Interviewer: A tryptophan on our target, a bacterial four-helix bundle protein, lies against two helices of a 77-residue minibinder.

The target sequence is: MRAARGSAERENNVGSDTGDGRREAGVIPRGKRDTSRKLDAAPAYSTRHLWRMRNLESFDAWKLGQDLATLADQLTLAPKLERHFALKDQIRRAALSIPANIAEGYALGTTPQFLRCLRISVGSTAELRSHLEIARRVHLIPEPDVSAGLNLCDRMLAVVIRLIRKLSR

The starting binder is: MSKEDREPVEIVKKFLPFLLKVGRLRAVRKLAEQVKENLPDDAVQALADFFAADPRPGHQALAEYFRDALEERARAR

Predicted structure:
Amino acid sequence: MRAARGSAERENNVGSDTGDGRREAGVIPRGKRDTSRKLDAAPAYSTRHLWRMRNLESFDAWKLGQDLATLADQLTLAPKLERHFALKDQIRRAALSIPANIAEGYALGTTPQFLRCLRISVGSTAELRSHLEIARRVHLIPEPDVSAGLNLCDRMLAVVIRLIRKLSR
Amino acid sequence: MSKEDREPVEIVKKFLPFLLKVGRLRAVRKLAEQVKENLPDDAVQALADFFAADPRPGHQALAEYFRDALEERARAR
């Protein structure tokens, strides 16, 4: 069994850790047979439905995140940023984190894990927006270009926050 | 392959390569496990074929994982 990477984080995931049966499993499982009976009677439909519902909205949010990360990378090529190494790095790192956390949250398979990753993407989008605003105020990126980046950050925030609200019900 | 299964296959074809590229390997494994648990044979076969066509080691490992899943299902029938 692969393990989750030992999580040395601070999270108390309230929900539910996918009960991967660590305690008895010194050795593994084969899924179905493990029959520790996940919840039996009612729940089988919930996993498949949630996965399909997340597919539609997660994919749209992820595509917008990819567009934003692409634009942000292009903005770091502005000539006046050439020797602003720290700001370029921060823009690139925040930007890549946005779609990466959406895809990871989708892949982790439970709604609480997806929500946690989506909130990280919101934070990364806000961070990217702050870096672009600094670059605008000190004139490191041309106004039309930086304004396009700021607008896309605002659109990204709206999309991910709406998804969070839908999943939090 | 039904229409409902084609959409997830297309999303997985975008997300698994992306997650490999950005190094989120726990997420790669979790998503591959969900494919194995939730998609029918023809969808899993389509994904095995897609990943087999790219020589990169992460893609080849996923192709093998999905082919193994199909063999395991065949033995269980």

What surrounds that tryptophan?

Designer: It is target W51. Binder helix 1 runs past it and over the target's aromatic F59, W62 and Y106, while helix 2 covers target A107 and L108. All the structures and binding outcomes here are computed, and none has been measured.

Interviewer: How does K14N affect the binder's recognition of the target?

Designer: Predicted recognition improves. In helix 1, both lysine and asparagine lie against target F59 and W62. The binder shifts, bringing its E10 onto target F59, while its E4 loses a salt bridge to target R52. A shorter, uncharged side chain may suit this aromatic surface better. This mutant becomes the working design.

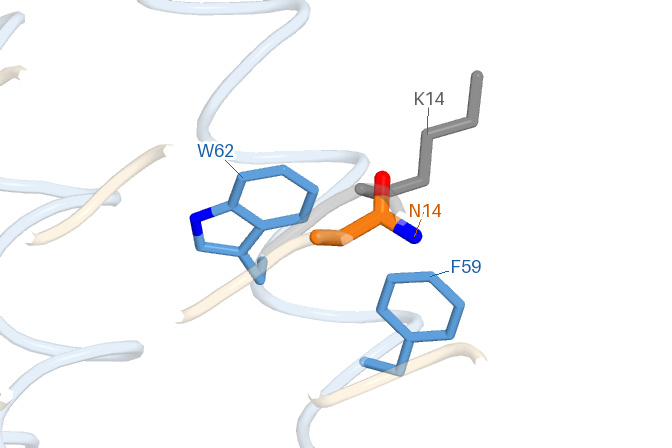
K14N beside target F59 and W62, with the old side chain gray, the new one orange and target residues blue. In every panel, a dashed line is a polar contact in that particular model; the discussion ignores those that don't recur across predictions.

Interviewer: Is E4S worth making?

Designer: Not for binding; no change is expected. Either side chain, early in helix 1, only grazes target R52. The binder's A61, L62 and Y65 gain contacts with target A25, I28 and P29, without evident benefit. E4 stays.

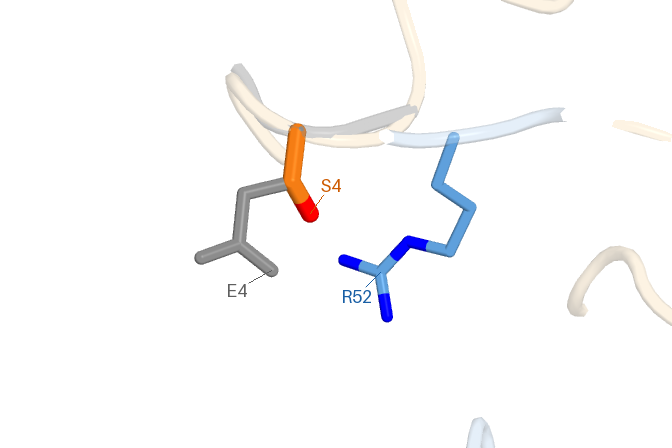
E4S near target R52, with the old binder laid onto the new pose.

Interviewer: Would the N38E mutant bind more weakly than the working design, or more strongly?

Designer: Probably neither; they are predicted to be roughly equal. This helix 2 asparagine skims target R48, and glutamate skims target T47, R48 and W51. The added charge forms no salt bridge with the arginine, and N38 remains.

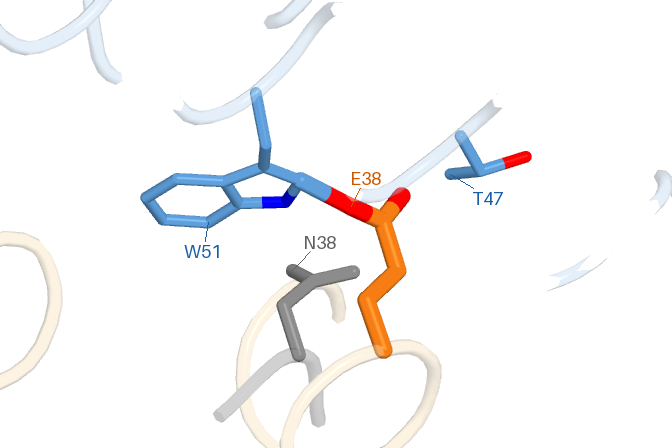
N38E beside target T47 and W51.

Interviewer: How would you describe the impact of F18H?

Designer: Positive, by the predictions. The helix 1 phenylalanine touches target W62, Q66, P99, A100 and A103. Histidine gives up Q66 and A103 but adds a hydrogen bond to W62, and binder E4 regains its salt bridge to target R52. A ring that both packs and hydrogen-bonds seems worth more here than broader coverage. F18H joins the working design.

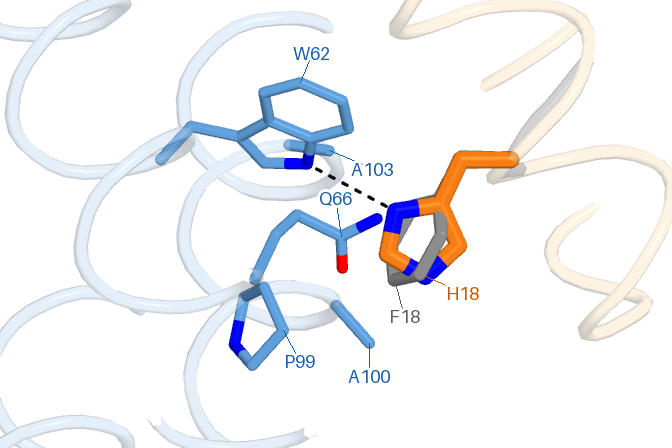
F18H among target W62, Q66, P99, A100 and A103, with the old binder laid onto the new pose.

Interviewer: What does V35M do to recognition?

Designer: Predicted recognition suffers. The helix 2 valine has no lasting contact with the target, whereas methionine reaches target W51. That new contact doesn't explain the loss, though the longer side chain might disturb how the helices sit. Valine stays.

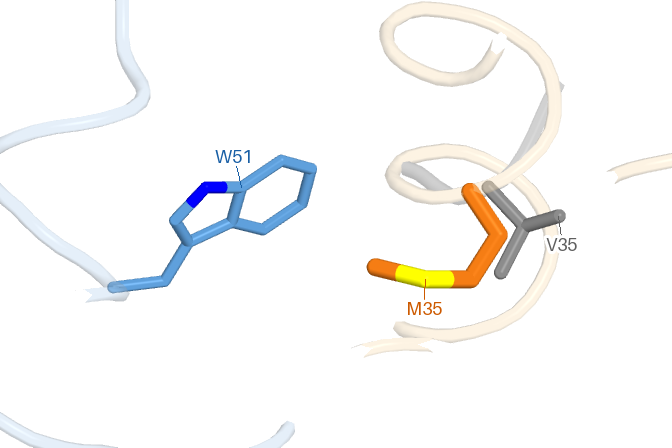
V35M near target W51, with the old binder laid onto the new pose.

Interviewer: Would L19N be worthwhile?

Designer: Probably not; binding is predicted to fall sharply. The helix 1 leucine rests against target A103 and E104. The mutant cannot be placed reliably, so its contacts are unknown. Possibly a polar amide is costly to bury where leucine fits. The substitution is dropped.

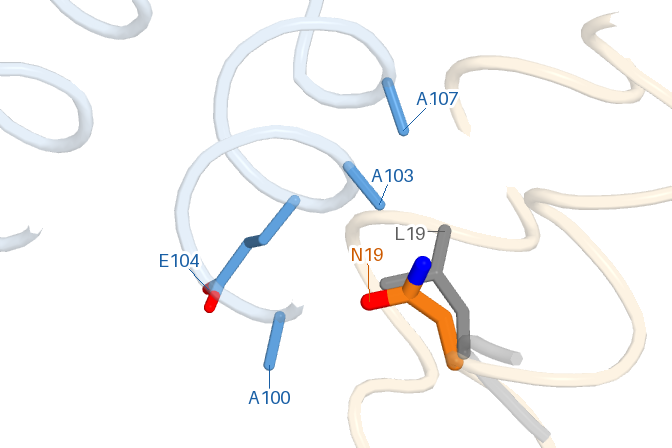
L19N laid onto the earlier design's pose, near target A100, A103, E104 and A107.

Interviewer: Is the L20F mutant weaker or stronger?

Designer: About equal in predicted binding. Although next to L19 in binder helix 1, neither residue keeps contact with the target, which may be why the extra bulk matters little. L20 is retained.

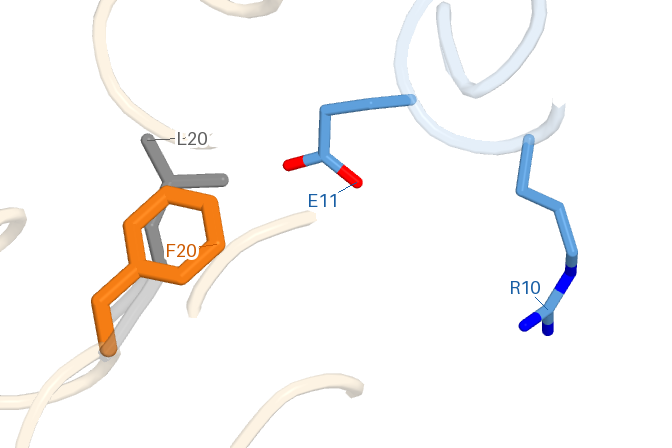
L20F with target R10 and E11.

Interviewer: What impact does P8N have?

Designer: A positive one is predicted. Like proline, asparagine lies against target W51, and it adds a hydrogen bond to target N55. That bond plausibly helps, and removing a proline may also steady helix 1. The working design takes on P8N.

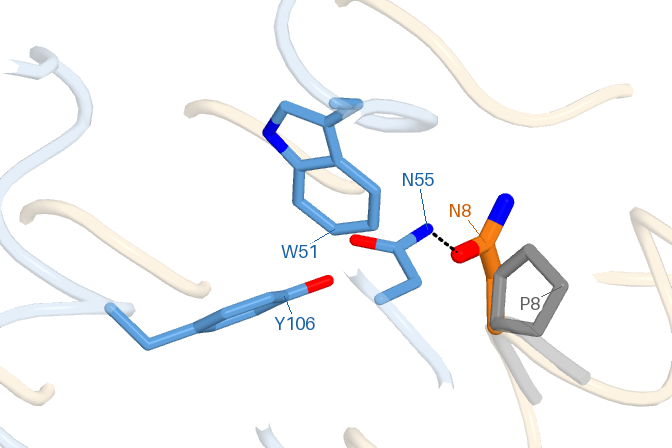
P8N beside target W51, N55 and Y106.

Interviewer: How does recognition respond to A61R?

Designer: It looks essentially the same in the predictions. Neither residue at this helix 4 position holds a contact with the target. Binder Q34 stops packing against target W51, at no apparent cost. Alanine stays.

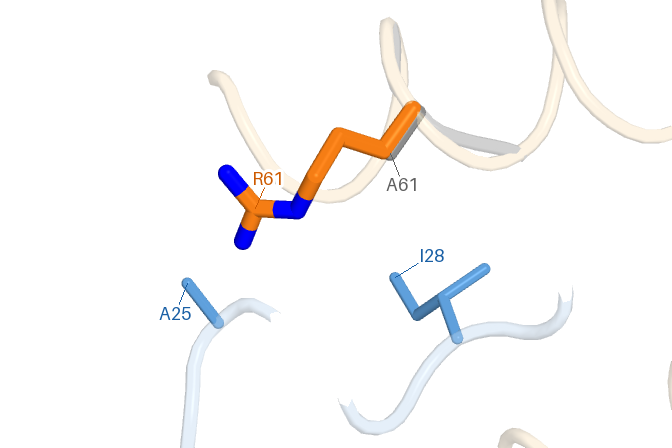
A61R with target A25 and I28.

Interviewer: I'm thinking about K30I. Is it worth it?

Designer: Probably not; weaker binding is expected. Both residues meet target L108 from helix 2, but the pose moves and binder Q34 loses its hydrogen bond to the backbone of target A107. That indirect loss may be the cause. The working design keeps lysine.

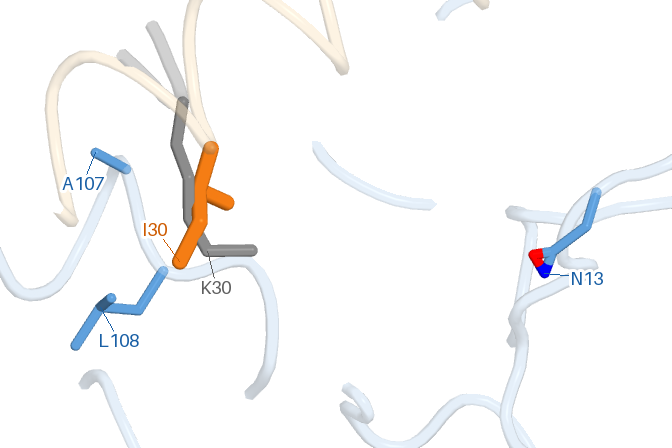
K30I near target N13, A107 and L108.

Interviewer: Would P57E weaken binding or strengthen it?

Designer: Probably neither; the predictions are about level. This helix 4 proline has no stable target contact, and glutamate only brushes target E24, so the position seems peripheral. P57 remains.

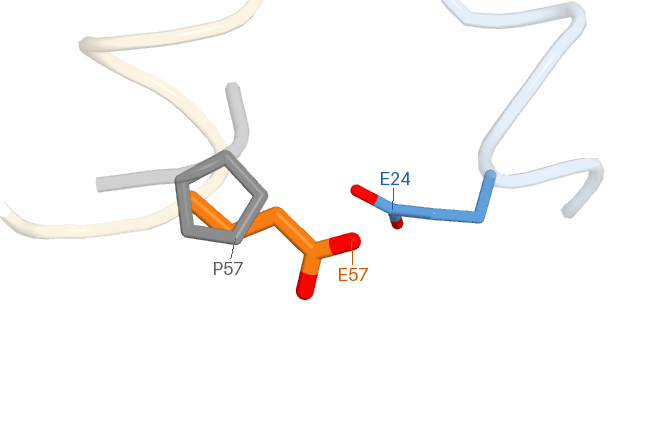
P57E near target E24.

Interviewer: How would you describe the effect of R24F?

Designer: Strongly negative, as modelled. From a binder loop, arginine lies against target E104 and forms a salt bridge with it. Phenylalanine touches target A100 and E104 but cannot pair with the charge, probably leaving the carboxylate partly covered and uncompensated. Arginine stays.

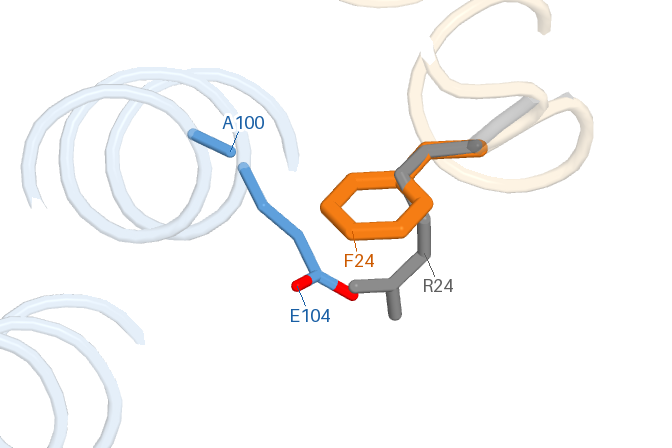
R24F beside target A100 and E104, with the old binder laid onto the new pose.

Interviewer: What happens to recognition with L19K?

Designer: It is predicted to suffer badly. Leucine sits against target A103 and E104, while the lysine mutant has no dependable pose. Even with that glutamate nearby, a positive charge fails as the neutral amide does, suggesting this spot needs a hydrophobic side chain. Leucine is kept.

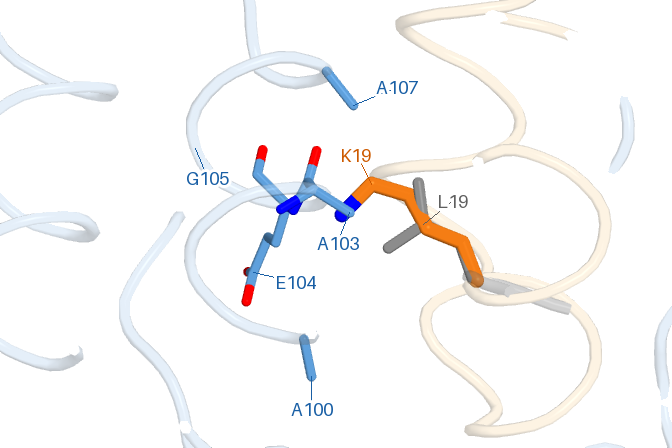
L19K laid onto the earlier design's pose, near target A100, A103, E104, G105 and A107.

Interviewer: Is N8E a worthwhile substitution?

Designer: Not for binding, where no change is expected. Glutamate keeps the hydrogen bond to target N55 and adds one to target Y106, but leaves target W51, while binder E10 comes off target F59. These changes may cancel. Both polar residues bond to N55, which supports that bond as an advantage over proline. N8 stays.

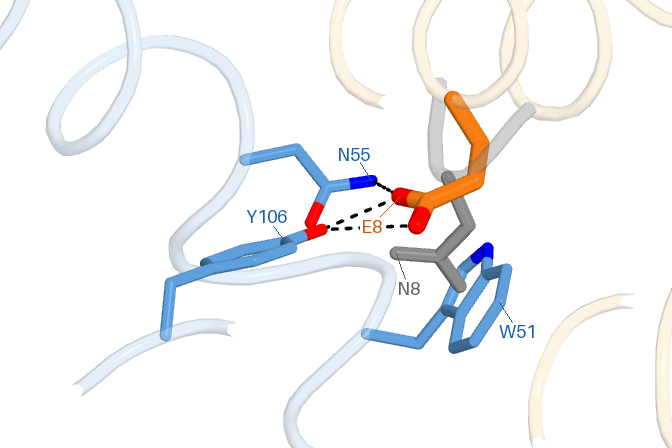
N8E beside target W51, N55 and Y106.

Interviewer: Does the H18I mutant bind more weakly or more strongly?

Designer: Far more weakly, by prediction. Isoleucine still touches target P99 and A100 but loses both the packing and the hydrogen bond with target W62. Binder L39 also leaves target W51, and binder V22's new contacts with target L96 and A100 don't compensate. Phenylalanine and histidine both reach W62, so engaging that ring appears important. Histidine stays.

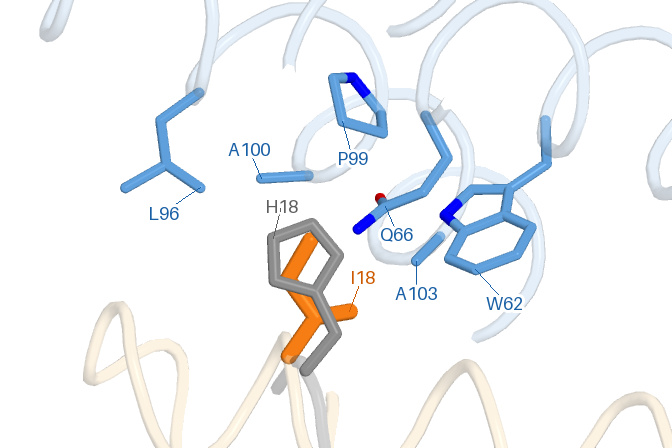
H18I among target W62, Q66, L96, P99, A100 and A103, with the old binder laid onto the new pose.

Interviewer: Which design comes out best overall?

Designer: K14N/F18H/P8N, which has a confidently modelled interface and is predicted to bind far better than the starting binder.

Its sequence is: MSKEDRENVEIVKNFLPHLLKVGRLRAVRKLAEQVKENLPDDAVQALADFFAADPRPGHQALAEYFRDALEERARAR

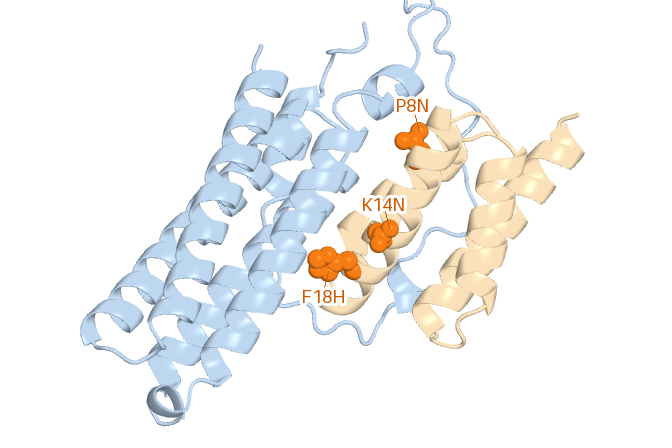
The final complex, with the target pale blue, the binder pale orange and the K14N/F18H/P8N side chains as orange spheres.

Interviewer: What does this target want from a binder?

Designer: The predictions favor hydrophobic packing bordered by well-placed polar groups. In binder helix 1, I11 and F15 cover the target's aromatic patch, though no mutant tests them. Position 8 favors a hydrogen-bond partner for target N55, position 14 asparagine over lysine, and position 18 a ring that can hydrogen-bond to target W62. Position 19 favors leucine against target A103 and E104, and loop position 24 an arginine to pair with that glutamate. In helix 2, the predictions favor keeping K30, V35 and the bond from Q34 to the backbone of target A107.

The substitutions at binder positions 4, 20, 38, 57 and 61 offer no predicted gain. Above all, the predictions favor avoiding a polar or charged residue at 19, losing the salt bridge at 24, or losing contact with target W62 at 18.